Substitutions in a nanobody against a bacterial Rieske domain-containing protein

Target, a bacterial Rieske domain-containing protein: MIVPLCSKEDFTENSMLEIVHDGHSYLVAKVEDEFFVVDNMCSHEDSELILGCLKDKTIKCSLHGSYFDLETGEALNEPADEPIKAYKTFMKDNNICIEL

Starting nanobody, numbered sequentially like the target: QVQLVESGGGVVQTGDSLMLSCTVSGHTSGITEVGWFRQTPRKQREFVAAIEIEYDVLIYGNSVKGRFTVSRDNAKNMVYLRMNSLKPEDTAVYFCAVVVGSDPISIRVEKFDYWGQGTQVTVSS

The predicted pose of the binder on its target:
Amino acid sequence: MIVPLCSKEDFTENSMLEIVHDGHSYLVAKVEDEFFVVDNMCSHEDSELILGCLKDKTIKCSLHGSYFDLETGEALNEPADEPIKAYKTFMKDNNICIEL
Amino acid sequence: QVQLVESGGGVVQTGDSLMLSCTVSGHTSGITEVGWFRQTPRKQREFVAAIEIEYDVLIYGNSVKGRFTVSRDNAKNMVYLRMNSLKPEDTAVYFCAVVVGSDPISIRVEKFDYWGQGTQVTVSS
Repeated sequence: MIVPLCSKEDFTENSMLEIVHDGHSYLVAKVEDEFFVVDNMCSHEDSELILGCLKDKTIKCSLHGSYFDLETGEALNEPADEPIKAYKTFMKDNNICIEL
Repeated sequence: QVQLVESGGGVVQTGDSLMLSCTVSGHTSGITEVGWFRQTPRKQREFVAAIEIEYDVLIYGNSVKGRFTVSRDNAKNMVYLRMNSLKPEDTAVYFCAVVVGSDPISIRVEKFDYWGQGTQVTVSS
């Protein structure tokens, strides 16, 4: 199922939005001209990634400072040691979409 | 014509919760998104939260993250904004608004076609 999450026009450079669908929270991030979608929950703690900071193509968890790769979801440093889910994104009619 | 009526505003204290309602009536068949915005005297209208109708996609503004929840009741043509952990900076006139017939999901003020008259929320310290 293809789900449109938000419009690409809703972002400034290097910004993020929280999107909720079917009870699941997603982080949609724009980094330069690229868009990434990951789970909005840090794998180490029950902390929302929307509260963190973007740095290049990574997201820093605000609680303990772990970075996750936005493209792959991989945890890049301790204390996080499990990845977050990263979603393949594509554009449909100016909406950023994922396939579920 | 779509008509929107907000209700549930009032004066509350810091830390309180409040639920706003938006009743959507008239020619509603083309509505694709219902959103909440707020405005203080010195600022433009700020996006608060929205719900996209076809997929039930919920969108939240960064200033309200983790504190506000948008929901709807299709049987009553109502959309709700549940506001928890209210702060003095949440003081504003709150508006509901709708998008008719647009394909893109949007948080931008200029994309919303019809607006309610607003309800005042005042949060005392």

All structures and binding outcomes here were computed, and none was measured in an assay.

Round 1. Y55A and R108G were made in the starting design, the first parent. Its CDR2 Tyr55 rested on target Pro4, with a backbone hydrogen bond to His21, while CDR3 Arg108 lay against target Glu9. Predicted affinity fell sharply. No reliable pose emerged, perhaps because both truncations removed contact surface.

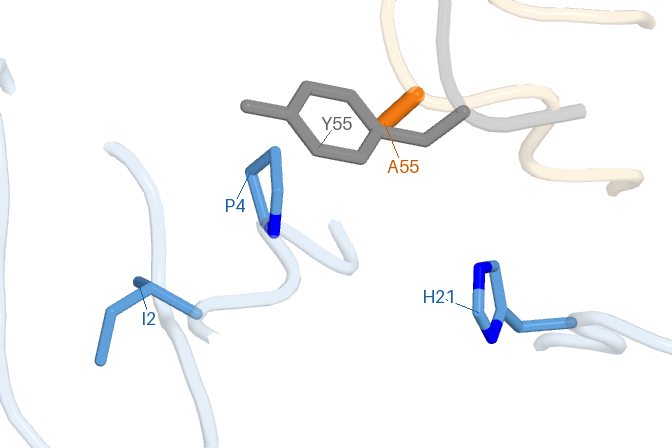
Y55A near target Ile2, Pro4 and His21, with the old side chain gray, the new one orange and target residues blue. Each close-up shows one of several predicted models, with close polar atoms joined by dashes; some don't hold up in repeat predictions, and the text doesn't count them.

Round 2. I105R and S106R altered CDR3, where Ile105 covered target Pro4 and Cys6 and made backbone hydrogen bonds to Ser7 and Asn95. Ser106 grazed target Asp10. The variant scored far below the parent. Its placement was uncertain, but a charged arginine probably suited the nonpolar patch poorly.

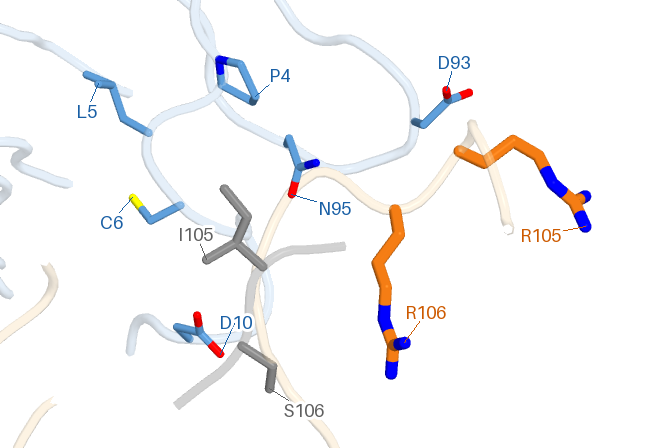
I105R and S106R overlaid on the parent's pose, near target Pro4, Cys6 and Asp10.

Round 3. Y55H shrank the ring over target Pro4, and I59L reshaped a CDR2 side chain touching target Ile19. The calculation strongly disfavored the pair. It gave no dependable complex, so the cost of these modest changes went unexplained.

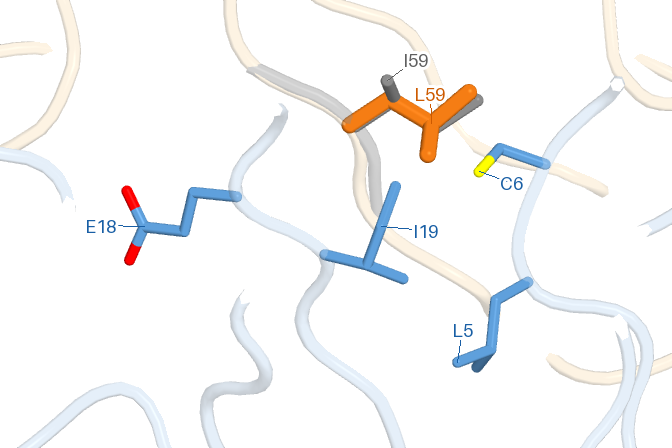
I59L overlaid on the parent's pose, near target Leu5 and Ile19.

Round 4. P104L replaced a CDR3 proline that brushed target Ser7, Asp93 and Asn95, and R108P replaced the arginine against target Glu9. Binding was predicted to be weaker. The pose was unresolved, though moving a rigid proline along the loop may have distorted it.

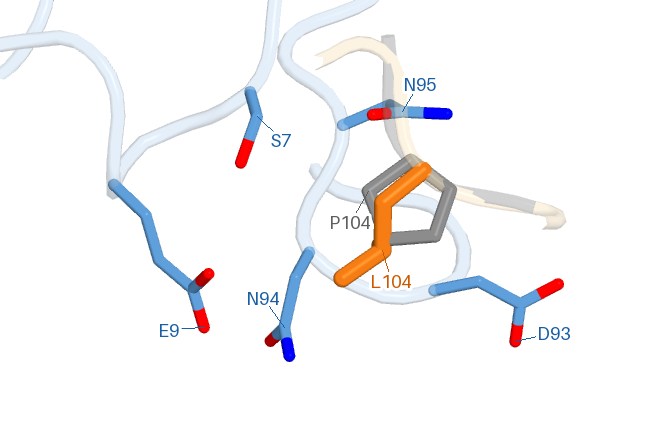
P104L near target Ser7, Asp93 and Asn95.

Round 5. L58R and S106M came next. CDR2 Leu58 lay on target Val20 and paired with its backbone, while Ser106 sat at the edge of target Asp10. The variant scored well below the parent and could not be placed reliably. Arginine may have been too polar a neighbor for valine.

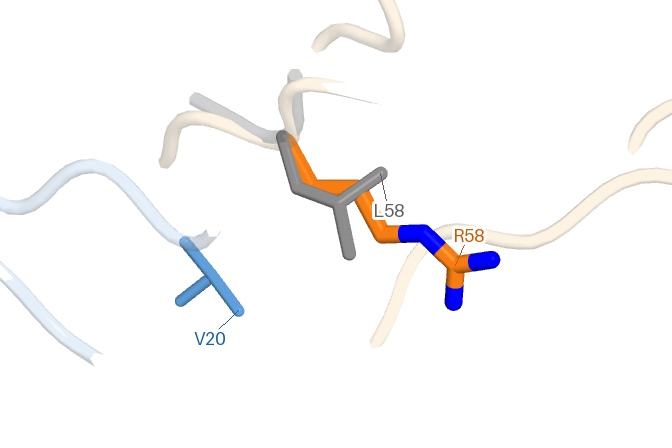
L58R overlaid on the parent's pose, beside target Val20.

Round 6. I107K accompanied R108Q. CDR3 Ile107 touched target Asp10 and Leu17, with a backbone hydrogen bond to Asp10, and Arg108 met target Glu9. Predicted affinity dropped steeply. No clear pose formed, and shifting the positive charge by one position may have sacrificed nonpolar contact.

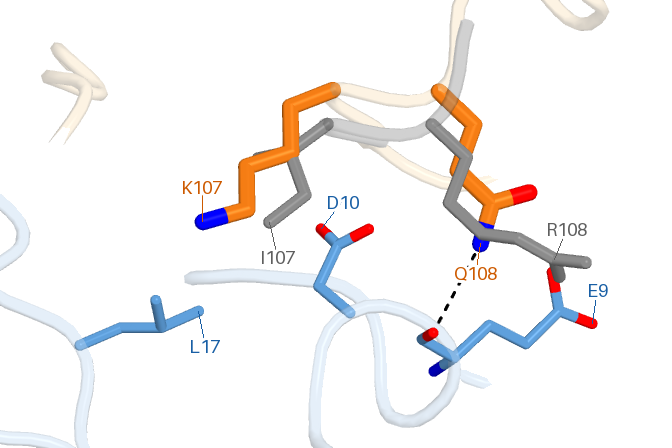
I107K and R108Q near target Glu9, Asp10 and Leu17.

Round 7. Y55V removed the ring on target Pro4, and I107Y put a ring where isoleucine met target Asp10 and Leu17. This design was predicted to bind much more weakly. Its contacts were undefined, but both sites may have been sensitive to shape.

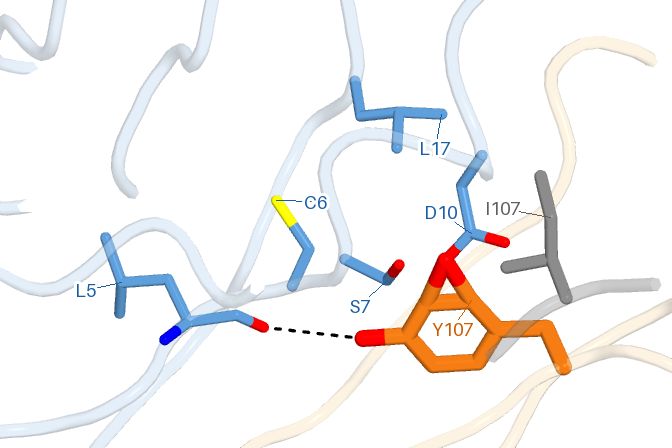
I107Y near target Cys6, Asp10 and Leu17.

Round 8. Y55H returned with P104H, changing the residues on target Pro4 and beside target Ser7, Asp93 and Asn95. The calculation disfavored them. Again no pose was dependable, and the recurrence of histidine hinted that it replaced Tyr55 poorly.

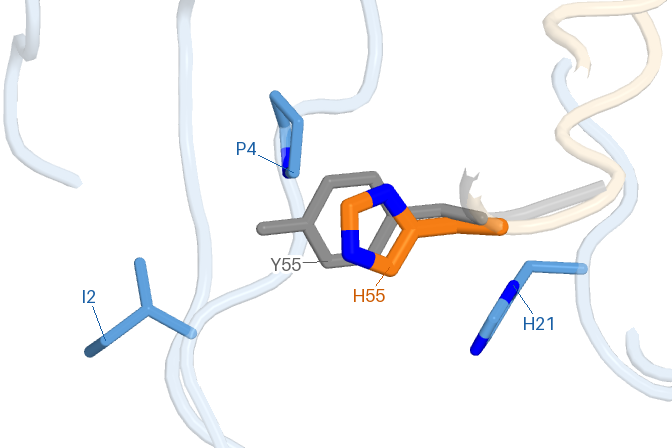
Y55H overlaid on the parent's pose, near target Pro4 and His21.

Round 9. V57D changed a CDR2 valine nestled against target Leu5 and His21, and D103G changed a CDR3 aspartate with no lasting target contact. Predicted affinity fell. The binder's position was uncertain, though burying a carboxylate beside leucine was a plausible cost.

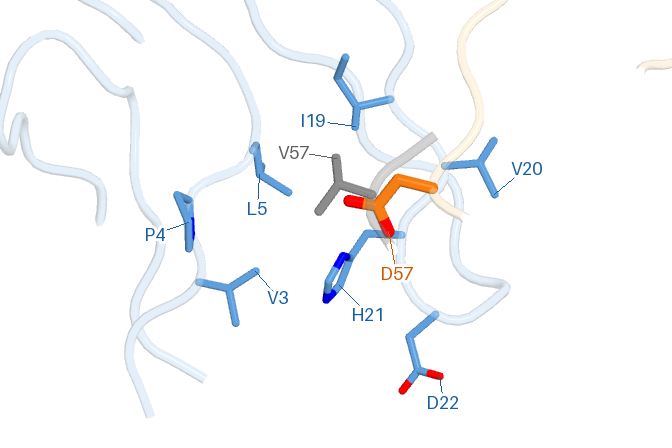
V57D near target Leu5, Ile19 and His21.

Round 10. Y55K and S106K placed lysines at the contacts with target Pro4 and Asp10. The variant ranked far below the parent in the calculation, without a settled pose. Any attraction to the acidic target apparently failed to offset losing the ring or the compact serine.

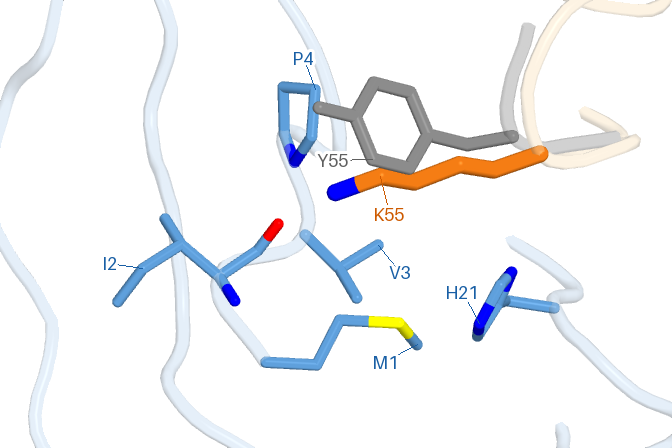
Y55K overlaid on the parent's pose, near target Pro4 and His21.

Round 11. L58T and I107V shortened the side chains against target Val20 and against target Asp10 and Leu17. Much weaker binding was predicted. No trustworthy complex resulted, but both replacements offered less nonpolar surface, which may have mattered.

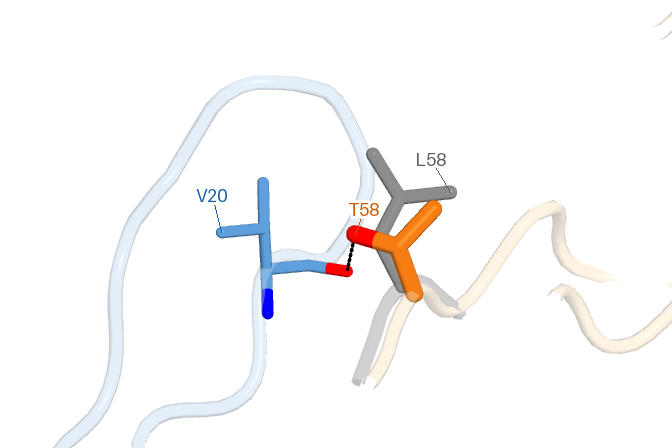
L58T beside target Val20.

Round 12. Y55E put an acid at the contact with target Pro4, while I59L again altered the contact with target Ile19. The pair was heavily disfavored by the calculation. With the pose undetermined, one possible reason was that glutamate could not cover proline as a flat ring did.

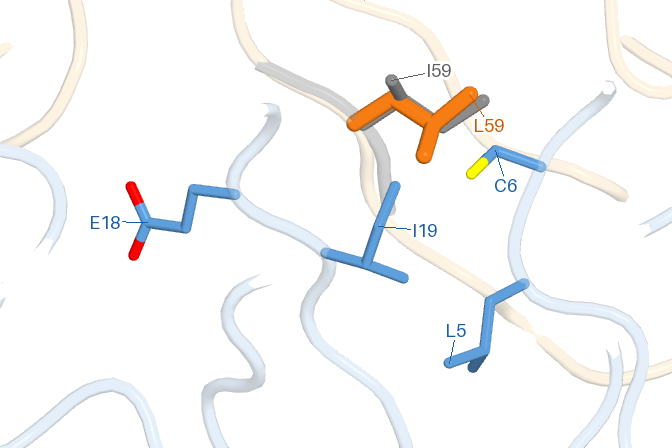
I59L overlaid on the parent's pose, near target Glu18 and Ile19.

Round 13. Y55R replaced the tyrosine on target Pro4, and P104I the proline skimming target Ser7, Asp93 and Asn95. Predicted affinity fell a long way, and no firm pose was found. Small, acidic and basic replacements for Tyr55 had all lost, suggesting that its ring mattered, although none was tested alone.

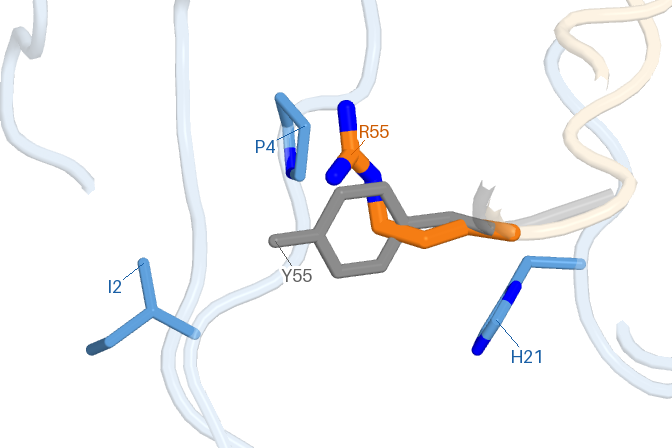
Y55R overlaid on the parent's pose, near target Pro4 and His21.

Round 14. V57G removed the side chain touching target Leu5 and His21, and I107V trimmed the one touching target Asp10 and Leu17. The design scored far below the parent. It lacked a convincing pose, possibly because both substitutions left gaps.

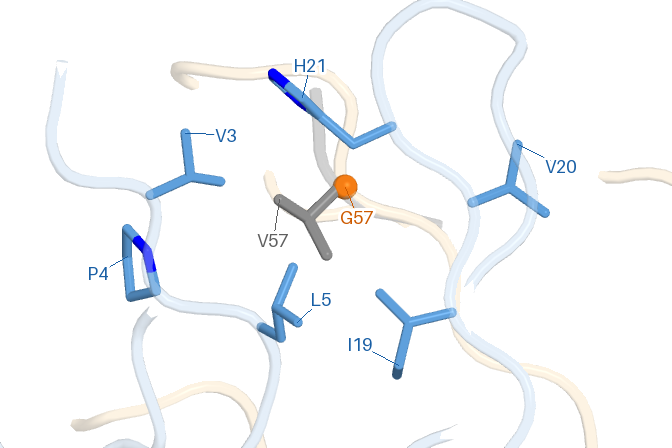
V57G overlaid on the parent's pose, near target Leu5 and His21.

Round 15. V99A changed a CDR3 residue with no persistent target contact, and R108K changed the arginine against target Glu9. Predicted affinity rose, and this variant became the parent. Lys108 hydrogen-bonded to the backbone of target Glu9, while Ala99 made no steady contact. Binder Ser106 gained a hydrogen bond to target Asp10, and framework Lys65 lost one to the backbone of target Ile50. Unlike glycine, proline or glutamine, lysine kept a positive charge beside this acidic helix, which may have helped, though V99A could also have contributed.

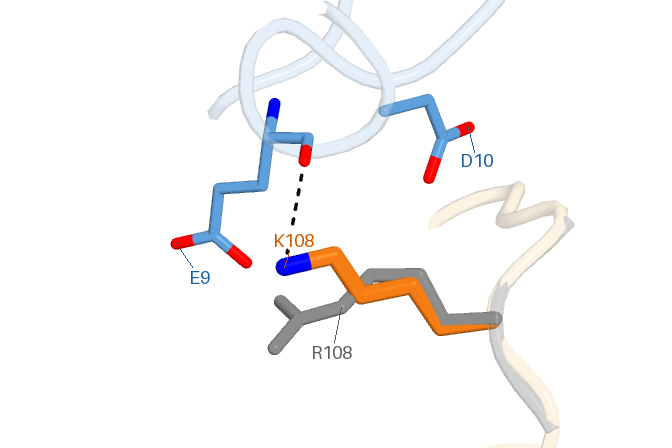
R108K near target Glu9 and Asp10.

Round 16. P104D and I105L were made in the new parent, where Pro104 lightly touched target Asp93 and Asn95, and Ile105 covered target Pro4 and Cys6. The variant was predicted to bind far more tightly and was carried forward. Asp104 hydrogen-bonded to target Ser7 and Asn94. Leu105 covered target Pro4, Leu5, Cys6 and Asn95, and both it and binder Asp103 made backbone hydrogen bonds to Asn95. Binder Lys65 regained its bond to target Ile50. A short hydrogen-bond acceptor probably suited this polar site better than the bulkier leucine, histidine or isoleucine tried at 104, but the two substitutions were not separated.

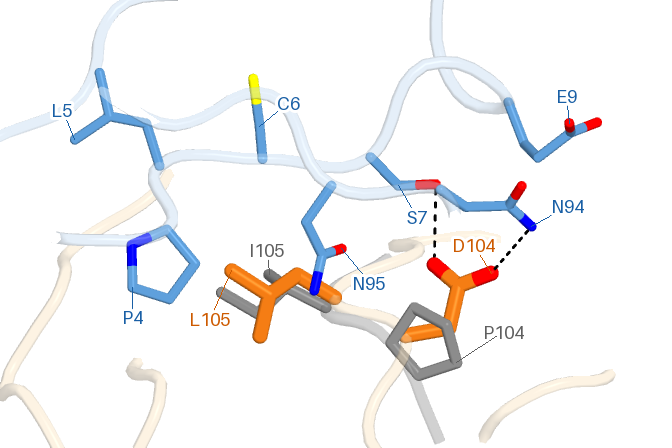
P104D and I105L near target Pro4, Cys6, Ser7, Asn94 and Asn95.

Round 17. E33R reversed a CDR1 charge with no steady target contact, and L105I restored isoleucine where leucine met target Pro4, Leu5, Cys6 and Asn95. The calculation favored this design, making it the parent. Ile105 kept those contacts except Leu5, and Arg33 formed no lasting ones. Binder Asp103 now lay against target Asp93 and binder Asp104 near target Glu9, both like-charge pairings, while binder Lys65 lost its bond to target Ile50. These contacts did not explain the gain, though a more positive binder may have suited the acidic target.

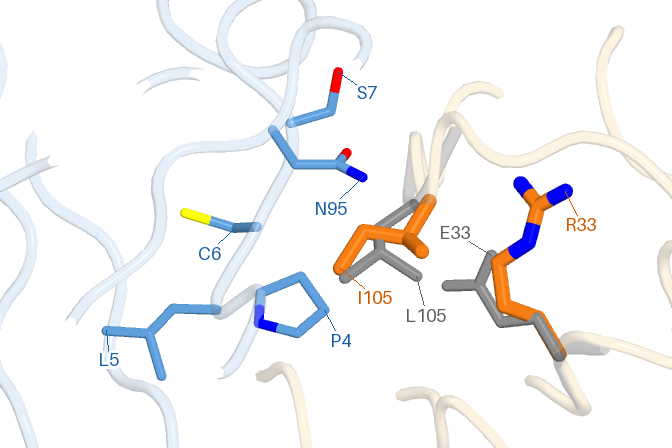
L105I, made together with E33R, near target Pro4, Cys6 and Asn95.

Round 18. S106N and I107N replaced two residues hydrogen-bonded to target Asp10, with Ile107 also pressing against it. Predicted affinity fell markedly. Asn106 bonded to target Glu9 instead, and Asn107 kept the backbone bond and added another to Asp10 but lost the packing. In the framework, Tyr60 lost contact with target Val20, Asn62 with target Met16, and Lys65 with target Leu51. The new polar bonds seemingly came at the expense of the wider fit.

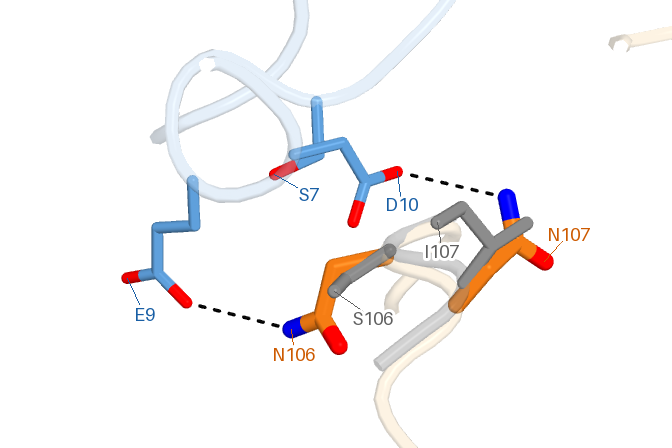
S106N and I107N near target Ser7, Glu9 and Asp10.

Round 19. V57Q and L58M lengthened the side chains against target Leu5 and His21 and against target Val20. The variant scored far below the parent. Gln57 hydrogen-bonded to target His21 and the backbone of Pro4 and Leu5, and touched Ile19 and His21. Met58 kept leucine's contacts. Binder Tyr55 gained packing against target His21, but binder Tyr60 lost its packing on target Glu18 and Val20. Burying an amide or loosening the neighboring strand contacts may have outweighed the added bonds.

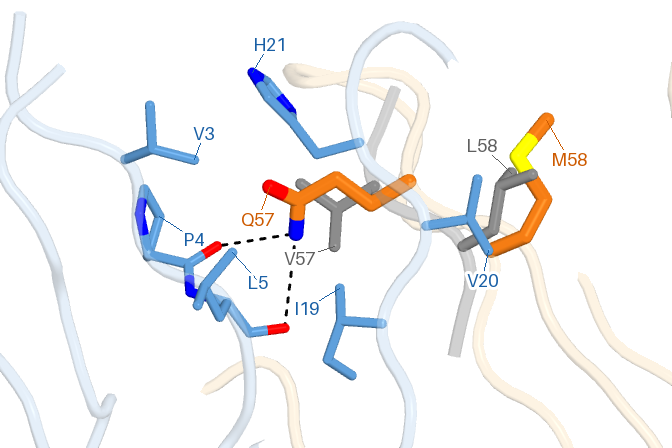
V57Q and L58M near target Leu5, Ile19, Val20 and His21.

The best design came from round 17 and carried E33R, V99A, P104D and R108K. It scored far above the start, with a confidently modelled interface.

Its sequence: QVQLVESGGGVVQTGDSLMLSCTVSGHTSGITRVGWFRQTPRKQREFVAAIEIEYDVLIYGNSVKGRFTVSRDNAKNMVYLRMNSLKPEDTAVYFCAVAVGSDDISIKVEKFDYWGQGTQVTVSS

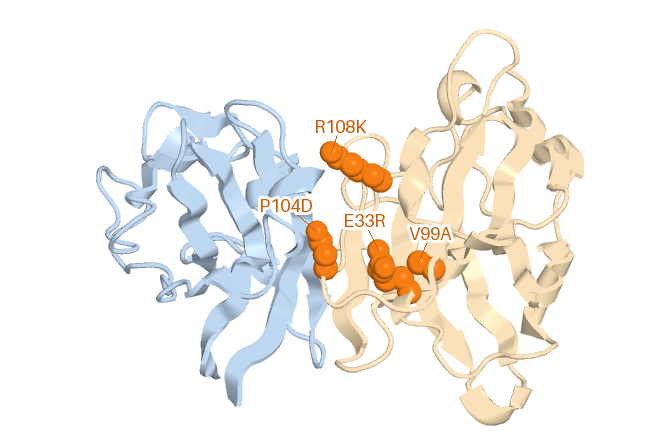
The final complex, with the target pale blue, the binder pale orange and side chains that differ from the start as orange spheres.

Although substitutions were always tested in pairs, the predictions favored two contact regions. In the first, binder Leu58 and Tyr60 paired backbones with target Val20 and Glu18. Around them, the preferred side chains were aromatic Tyr55 on target Val3 and Pro4, small nonpolar Val57 on target Leu5 and His21, Leu58 on target Val20, and Ile59 on target Ile19. Binder Asn62 and Lys65 extended this face to target Met16 and Leu51.

In the second, CDR3 did best with Asp104 bonding to target Ser7 and Asn94, isoleucine or leucine at 105 over target Pro4 and Cys6, and compact Ser106 and nonpolar Ile107 at target Asp10. Positive residues were favored beside target Glu9, where binder Lys108 packed and Lys111 formed a salt bridge. The calculations argued against replacing Tyr55, enlarging Ser106, and trimming the nonpolar contacts or exchanging them for charged or polar groups, even when that added hydrogen bonds.